The phosphocarrier protein HPr from Bacillota presents a site where nonpolar and charged groups lie side by side. Its largely helical surface sets alanine, valine and phenylalanine among glutamates, a lysine and small hydroxyl-bearing residues. The chemical problem is to cover the hydrocarbon without leaving the neighbouring polar groups stripped of water and short of partners. The binder here is a nanobody (VHH), and every structure and binding outcome described comes from computational prediction, not from measurement.

Target sequence: MLKRSLQITHKLEPQPASRFVKAANQFQSRISLEMDGHRVDGKSMMSVMELANHQANTLTLLVEGEDEATAIEVLGSILEKEIT

Starting nanobody: EVQLVESGGGLVQAGGSLRLFCAASGFTSNNFRTAWLRQAPGKRREWVADIITDEYKNYADSVKDRFTISRDNAKNTVSLQMNSLKPEDTAIYFCARTEYGRDGGPPTSAEGYDYWGQGTQVTVSS

This is the structural model for those sequences.
Amino acid sequence: MLKRSLQITHKLEPQPASRFVKAANQFQSRISLEMDGHRVDGKSMMSVMELANHQANTLTLLVEGEDEATAIEVLGSILEKEIT
Amino acid sequence: EVQLVESGGGLVQAGGSLRLFCAASGFTSNNFRTAWLRQAPGKRREWVADIITDEYKNYADSVKDRFTISRDNAKNTVSLQMNSLKPEDTAIYFCARTEYGRDGGPPTSAEGYDYWGQGTQVTVSS
Repeated sequence: MLKRSLQITHKLEPQPASRFVKAANQFQSRISLEMDGHRVDGKSMMSVMELANHQANTLTLLVEGEDEATAIEVLGSILEKEIT
Repeated sequence: EVQLVESGGGLVQAGGSLRLFCAASGFTSNNFRTAWLRQAPGKRREWVADIITDEYKNYADSVKDRFTISRDNAKNTVSLQMNSLKPEDTAIYFCARTEYGRDGGPPTSAEGYDYWGQGTQVTVSS
């Protein structure tokens, strides 16, 4: 399992969230997002939008699977661009 | 010992093309984000492009549609095809790498990369 923590400066809006979820569904790995102790399925648009309503300073991306190294880099790059 | 070596730089007239190569040795996996950054005389080092996979590439706005980053894992090389070159593209071009998933600086920052080549000079004349 790999994880990457990101500082939140901008709220995750629906369009960037959709781009993240679409990309996450291209990977075989389990993808999770965690904010303020709440962990959700990163492949579910509904779950990601639920998480984005929380107020926190840090978002953690968690990835586990055969393609976890590529997945964490790609998904982390999307998040870095959109919320920091 | 890990090493990055740039090649393909040179002198070219405006509107011309060059292809840069970054050869990697001593790395034990293909799980690296590779980037090109450049430094023009008197300016700060500027991110140009990076590649994660053939499907995930990013470009600075100033080079989008003119430059193409590519990789060849069998040869352990990353290349930068530079078309429609302008005098403003004159710089030393550096190849840089970081492992997937490293908690470092953003991909558009020098702090986001752990391994660096020595650079190759590109000069675009009018």

Residues are numbered sequentially along each chain, not by an antibody scheme. In the starting model, the binder's R33 in CDR1 lies against target E73 and forms a salt bridge with it. In CDR2, I52 rests on target E73 and V74, and Y56 on target F27 and V74. In CDR3, Y100 covers target A69, T70 and E73, the backbone of G101 hydrogen-bonds to that same glutamate, and P106 meets target E80.

## Candidate 1: Y100L

The predicted effect of Y100L on binding is unfavorable. The CDR3 tyrosine spreads across target A69, T70 and E73, whereas the leucine variant has no reliable placement on HPr. Leucine keeps the hydrophobic character but gives up the broad ring and its hydroxyl, a loss that this interface may be unable to absorb. The starting nanobody remains the working design.

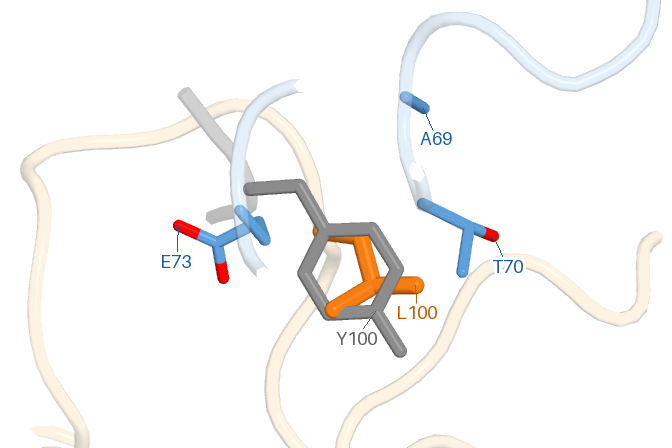
Y100L is shown with the old side chain in gray, the new one in orange, and target A69, T70 and E73 in blue. Each close-up shows one of several predicted models, with close polar atoms joined by dashes; the text goes by what most predictions agree on, which may be fewer bonds.

## Candidate 2: T108F

In terms of predicted binding, T108F is a large improvement over the working design. Threonine at this CDR3 position has no lasting contact with HPr, but phenylalanine lies against target K81. A lysine carries four methylene groups beneath its charge, and these plausibly offer the ring a nonpolar surface. The binder's N58 also gains a hydrogen bond to target S77. T108F is carried forward.

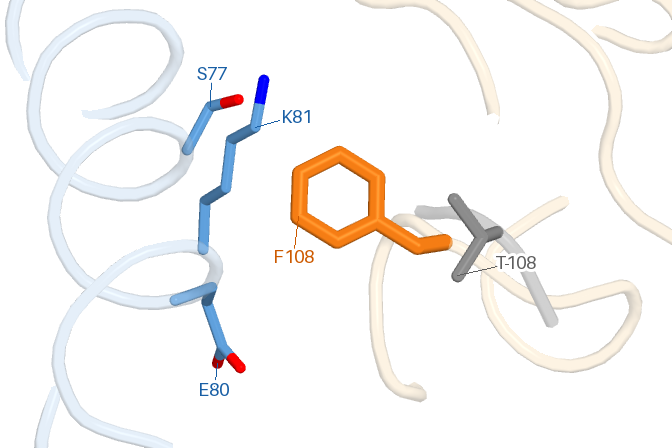
T108F is shown beside target S77, E80 and K81.

## Candidate 3: F108Y

As for F108Y, the nanobody is expected to end up binding worse. Where phenylalanine rests on target K81, tyrosine only grazes target S77 and E80. The two rings differ by a single hydroxyl, whose need for water or a hydrogen-bond partner may draw the side chain out of position. The working design keeps F108.

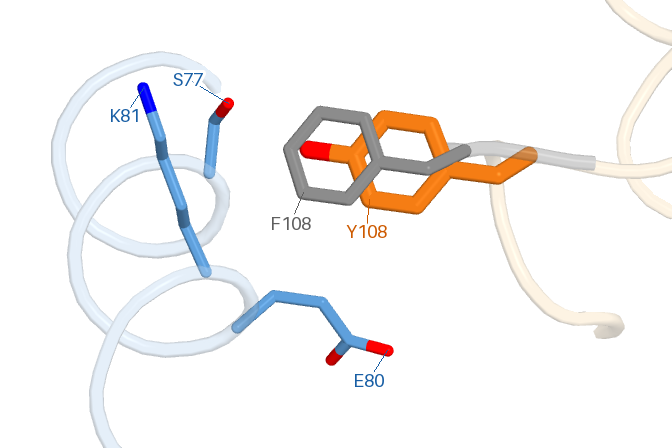
F108Y appears with target S77, E80 and K81.

## Candidate 4: Y56R

Y56R has a strongly unfavorable effect on computed binding. In the working design, this CDR2 tyrosine sits on target A23 and V74, both nonpolar. With arginine, no dependable arrangement of the complex emerges. The likely difficulty is that a flexible, charged side chain replaces a ring on a patch that offers it no countercharge. Y56 stays.

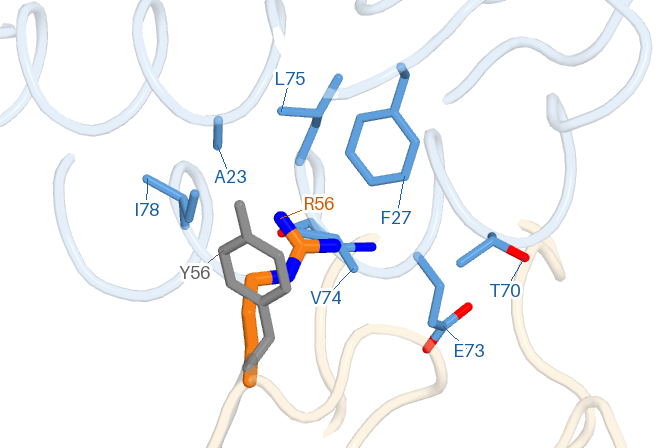
The Y56R variant is laid onto the earlier design's pose, among target residues including A23, F27 and V74.

## Candidate 5: G101V

In modelled binding, G101V is a long step backward from the working design. The glycine's backbone hydrogen-bonds to target E73, while the valine variant cannot be placed with confidence. Glycine allows a close approach and backbone angles that a β-branched residue resists, so either crowding or a changed CDR3 conformation could be responsible. The edit is set aside.

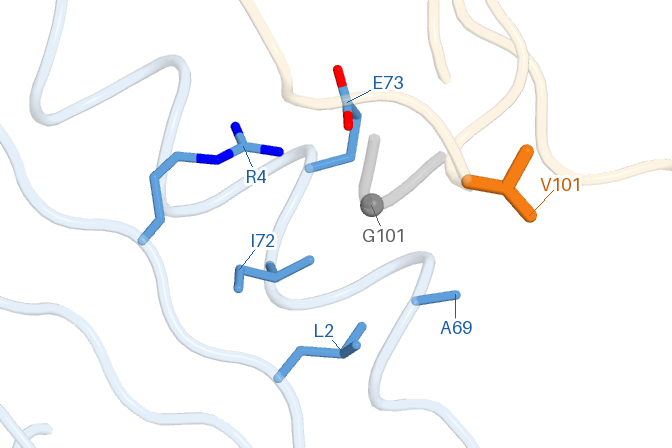
The G101V variant is superimposed on the earlier design's pose, with target L2, R4, A69, I72 and E73.

## Candidate 6: Y100T

With Y100T, the nanobody is predicted to bind far worse. The tyrosine's contact with target A69, T70 and E73 gives way to a complex of uncertain geometry. Threonine is short and partly polar, and it probably cannot span this turn of the target helix. The working design is unchanged.

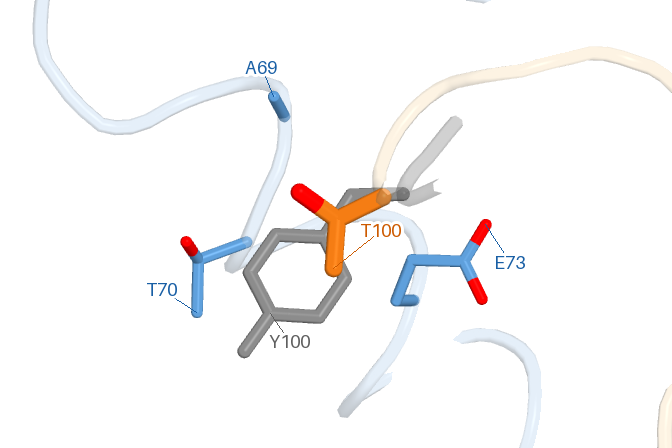
Y100T is shown near target A69, T70 and E73.

## Candidate 7: Y100L with F108 present

The computed effect of Y100L on binding, now in the design carrying F108, is favorable. Leucine covers the same target residues as tyrosine: A69, T70 and E73. Elsewhere, the binder's F108 gains contact with target S77, while its N58 loses the hydrogen bond to that serine.

Only T108F separates this candidate from the first, so the value of the leucine depends on its context. One reading is that F108 steadies the complex enough for a smaller aliphatic group to settle onto the helix. Y100L joins the working design.

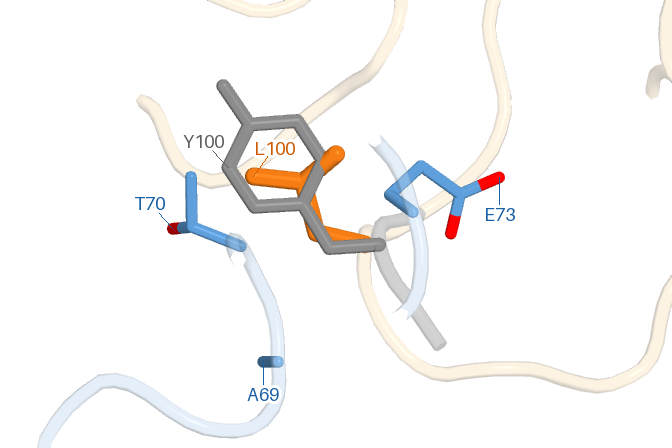
Y100L is drawn with target A69, T70 and E73.

## Candidate 8: T98H

In terms of expected binding, T98H improves on the working design. Threonine at this CDR3 position makes no persistent contact, and histidine merely brushes target E73. Meanwhile the binder's R33 stops packing against E73, and its R102 loses a backbone hydrogen bond to target R4. These contacts do not explain the gain. T98H is carried forward alongside Y100L and T108F.

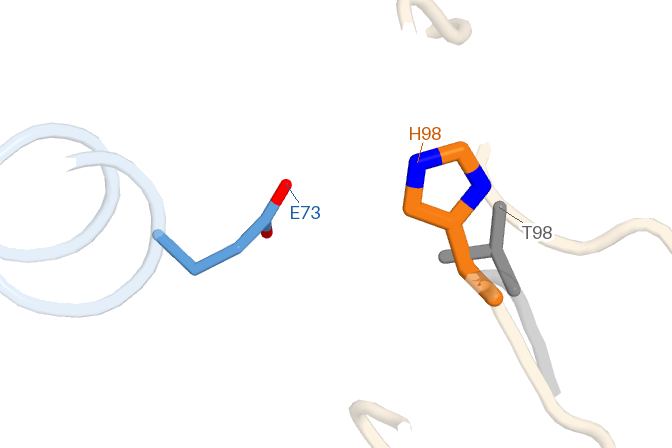
T98H is shown with target E73.

## Candidate 9: I52M

As for I52M, the nanobody ends up with far worse predicted binding. The CDR2 isoleucine fits against target E73 and V74, whereas methionine meets target V40 in a different binding orientation. Both side chains are hydrophobic and similar in volume, which suggests that the compact, branched shape of isoleucine matters here. I52 is retained.

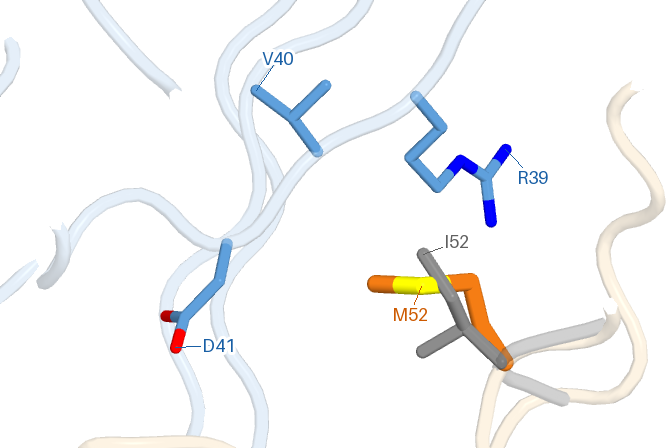
I52M is shown with the old binder laid onto the new pose, near target R39, V40 and D41.

## Candidate 10: E99N

The modelled effect of E99N on binding is strongly unfavorable. Both glutamate and asparagine make only marginal contact with target E73, so direct contacts do not account for the result. The binder's R33 regains its packing on E73, but its F108 loses contact with target S77. E99 may help to organize CDR3 or to balance nearby charge, and it stays in the working design.

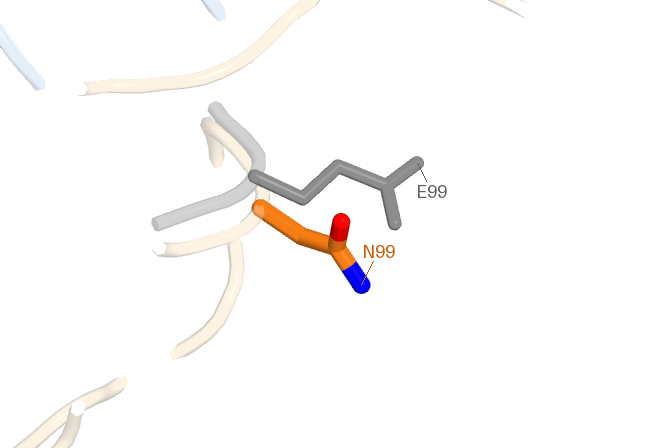
E99N is shown with no target residue close enough to be drawn.

## Candidate 11: T53I

For predicted binding, T53I is a step backward from the working design. The CDR2 threonine scarcely reaches target T70, while isoleucine makes fuller contact with it. Added contact alone therefore does not explain the outcome. Possibly the larger group shields the hydroxyl of T70 from water without offering it a partner. The edit is not kept.

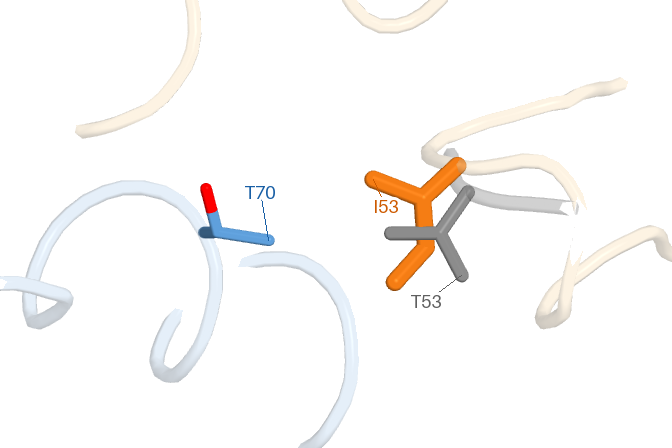
T53I appears next to target T70.

## Candidate 12: F108S

With F108S, the nanobody is expected to bind worse. Phenylalanine by now spans target S77, E80 and K81, whereas serine holds no stable contact, and the neighbouring binder residue P107 comes away from E80. The binder's R33 gains packing on target E73 and a hydrogen bond to S77, and its H98 gains a hydrogen bond to E73. These additions apparently fail to repay the loss of the surface that the ring and proline cover. F108 remains.

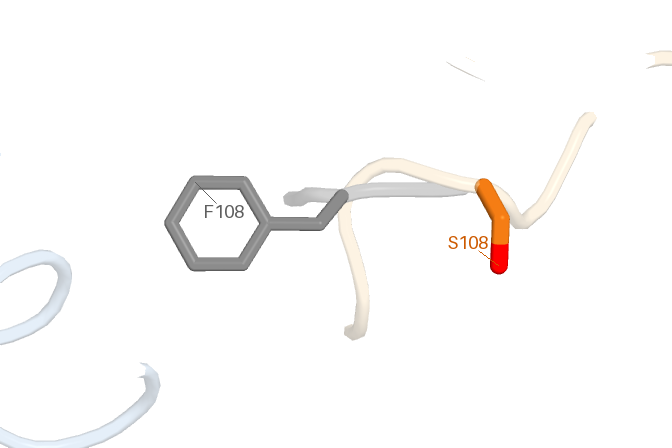
F108S is shown with the old binder laid onto the new pose and no target residue near enough to draw.

## Candidate 13: I52N

I52N is computed to have a strongly unfavorable effect on binding. Isoleucine's fit against target E73 and V74 is replaced by no clearly defined binding mode. Asparagine would bring a polar amide up to the methyl groups of the valine, probably paying to shed water while getting little back. The working design keeps I52.

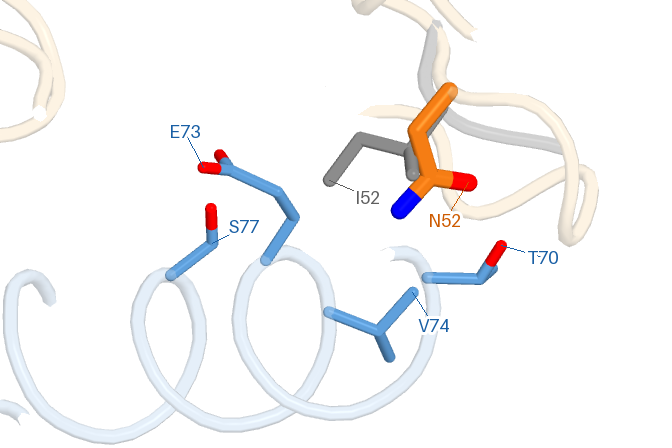
The I52N variant is laid onto the earlier design's pose, beside target T70, E73, V74 and S77.

## Candidate 14: G101T

In terms of modelled binding, G101T falls far behind the working design. The backbone hydrogen bond to target E73 disappears, and threonine finds no consistent contact in its place, although the binder's Y59 gains a backbone hydrogen bond to target K81. Threonine resembles valine in shape but is more polar, so the shared outcome points to bulk or backbone restriction as the likely cause. G101 is kept.

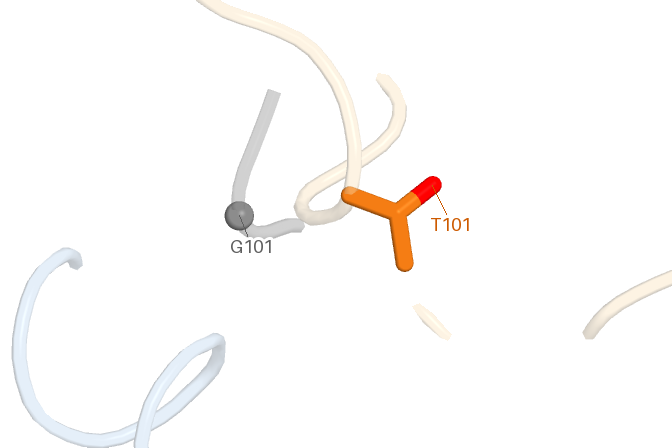
G101T is shown with the old binder superimposed on the new pose and no target residue within drawing range.

## Candidate 15: I52R

As for I52R, predicted binding ends up far worse. Isoleucine lies on target E73 and V74, but the arginine variant finds no convincing position. Although arginine could in principle pair with the glutamate, the binder's R33 already does so, and a long cation seems ill suited to the space beside V74. Together with methionine and asparagine, this suggests a need for both nonpolar character and a particular shape. The edit is dropped.

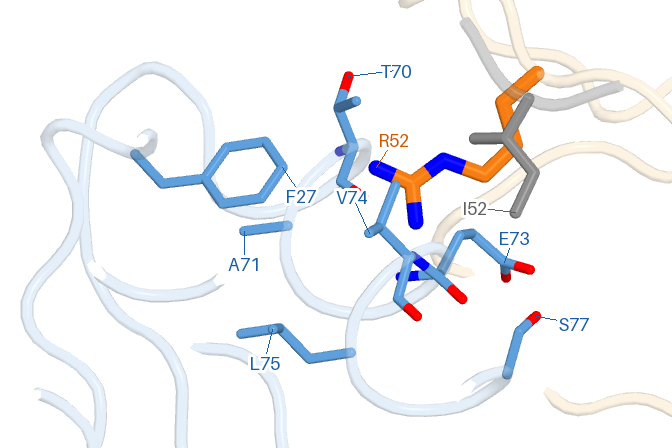
The I52R variant is placed on the earlier design's pose, among target residues including F27, T70, E73 and V74.

## Candidate 16: L100S

The expected effect of L100S on binding is strongly unfavorable. Leucine covers target A69, T70 and E73, whereas the serine variant yields no trustworthy model of the complex. As with threonine, a small hydroxyl-bearing side chain probably supplies too little reach and nonpolar surface. L100 is retained.

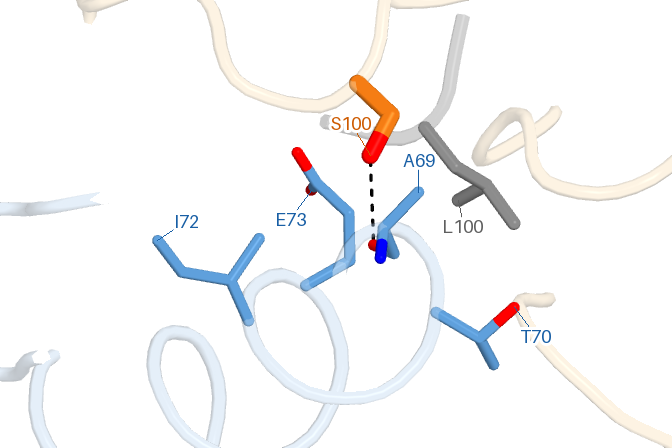
L100S is shown with target A69, T70, I72 and E73.

## The resulting design and the needs of the site

The best design of the series is T98H/Y100L/T108F. It is predicted to bind far better than the starting nanobody, and its interface is modelled with confidence.

Final sequence: EVQLVESGGGLVQAGGSLRLFCAASGFTSNNFRTAWLRQAPGKRREWVADIITDEYKNYADSVKDRFTISRDNAKNTVSLQMNSLKPEDTAIYFCARHELGRDGGPPFSAEGYDYWGQGTQVTVSS

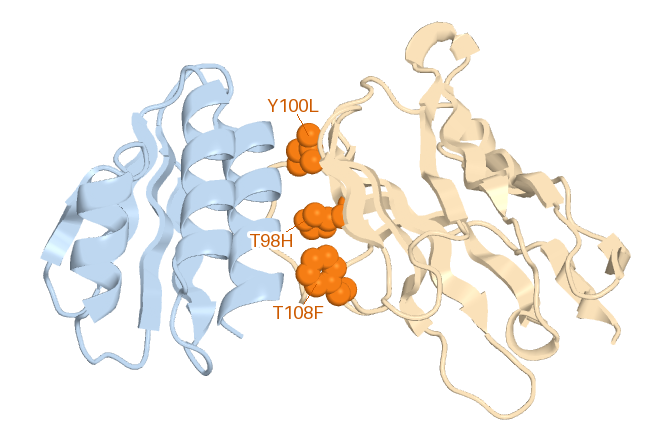
The whole final complex is shown with the target in pale blue, the binder in pale orange, and the side chains that differ from the start as orange spheres.

The predictions favor a binder that gives target E73 polar partners and surrounds it with hydrophobic side chains. The binder's R33 supplies a salt bridge, although no candidate tests a replacement, and G101 supplies a backbone hydrogen bond. Around them, the favored residues are a branched isoleucine at 52 against target E73 and V74, a tyrosine at 56 over target A23 and V74, and a sizeable hydrophobic residue at 100 across target A69, T70 and E73. Leucine is preferred to tyrosine there only once F108 is present.

Farther along the helix, the models favor phenylalanine at binder position 108, lying over target S77, E80 and K81, with P107 beside it on E80. They also prefer histidine at 98, glutamate at 99 and threonine at 53, despite little direct contact from any of them. The changes they disfavor in the binder are polar or long, flexible side chains at 52, isoleucine at 53, arginine at 56, asparagine at 99, small polar residues at 100, β-branched residues at 101, and either adding a hydroxyl to the ring at 108 or removing that ring.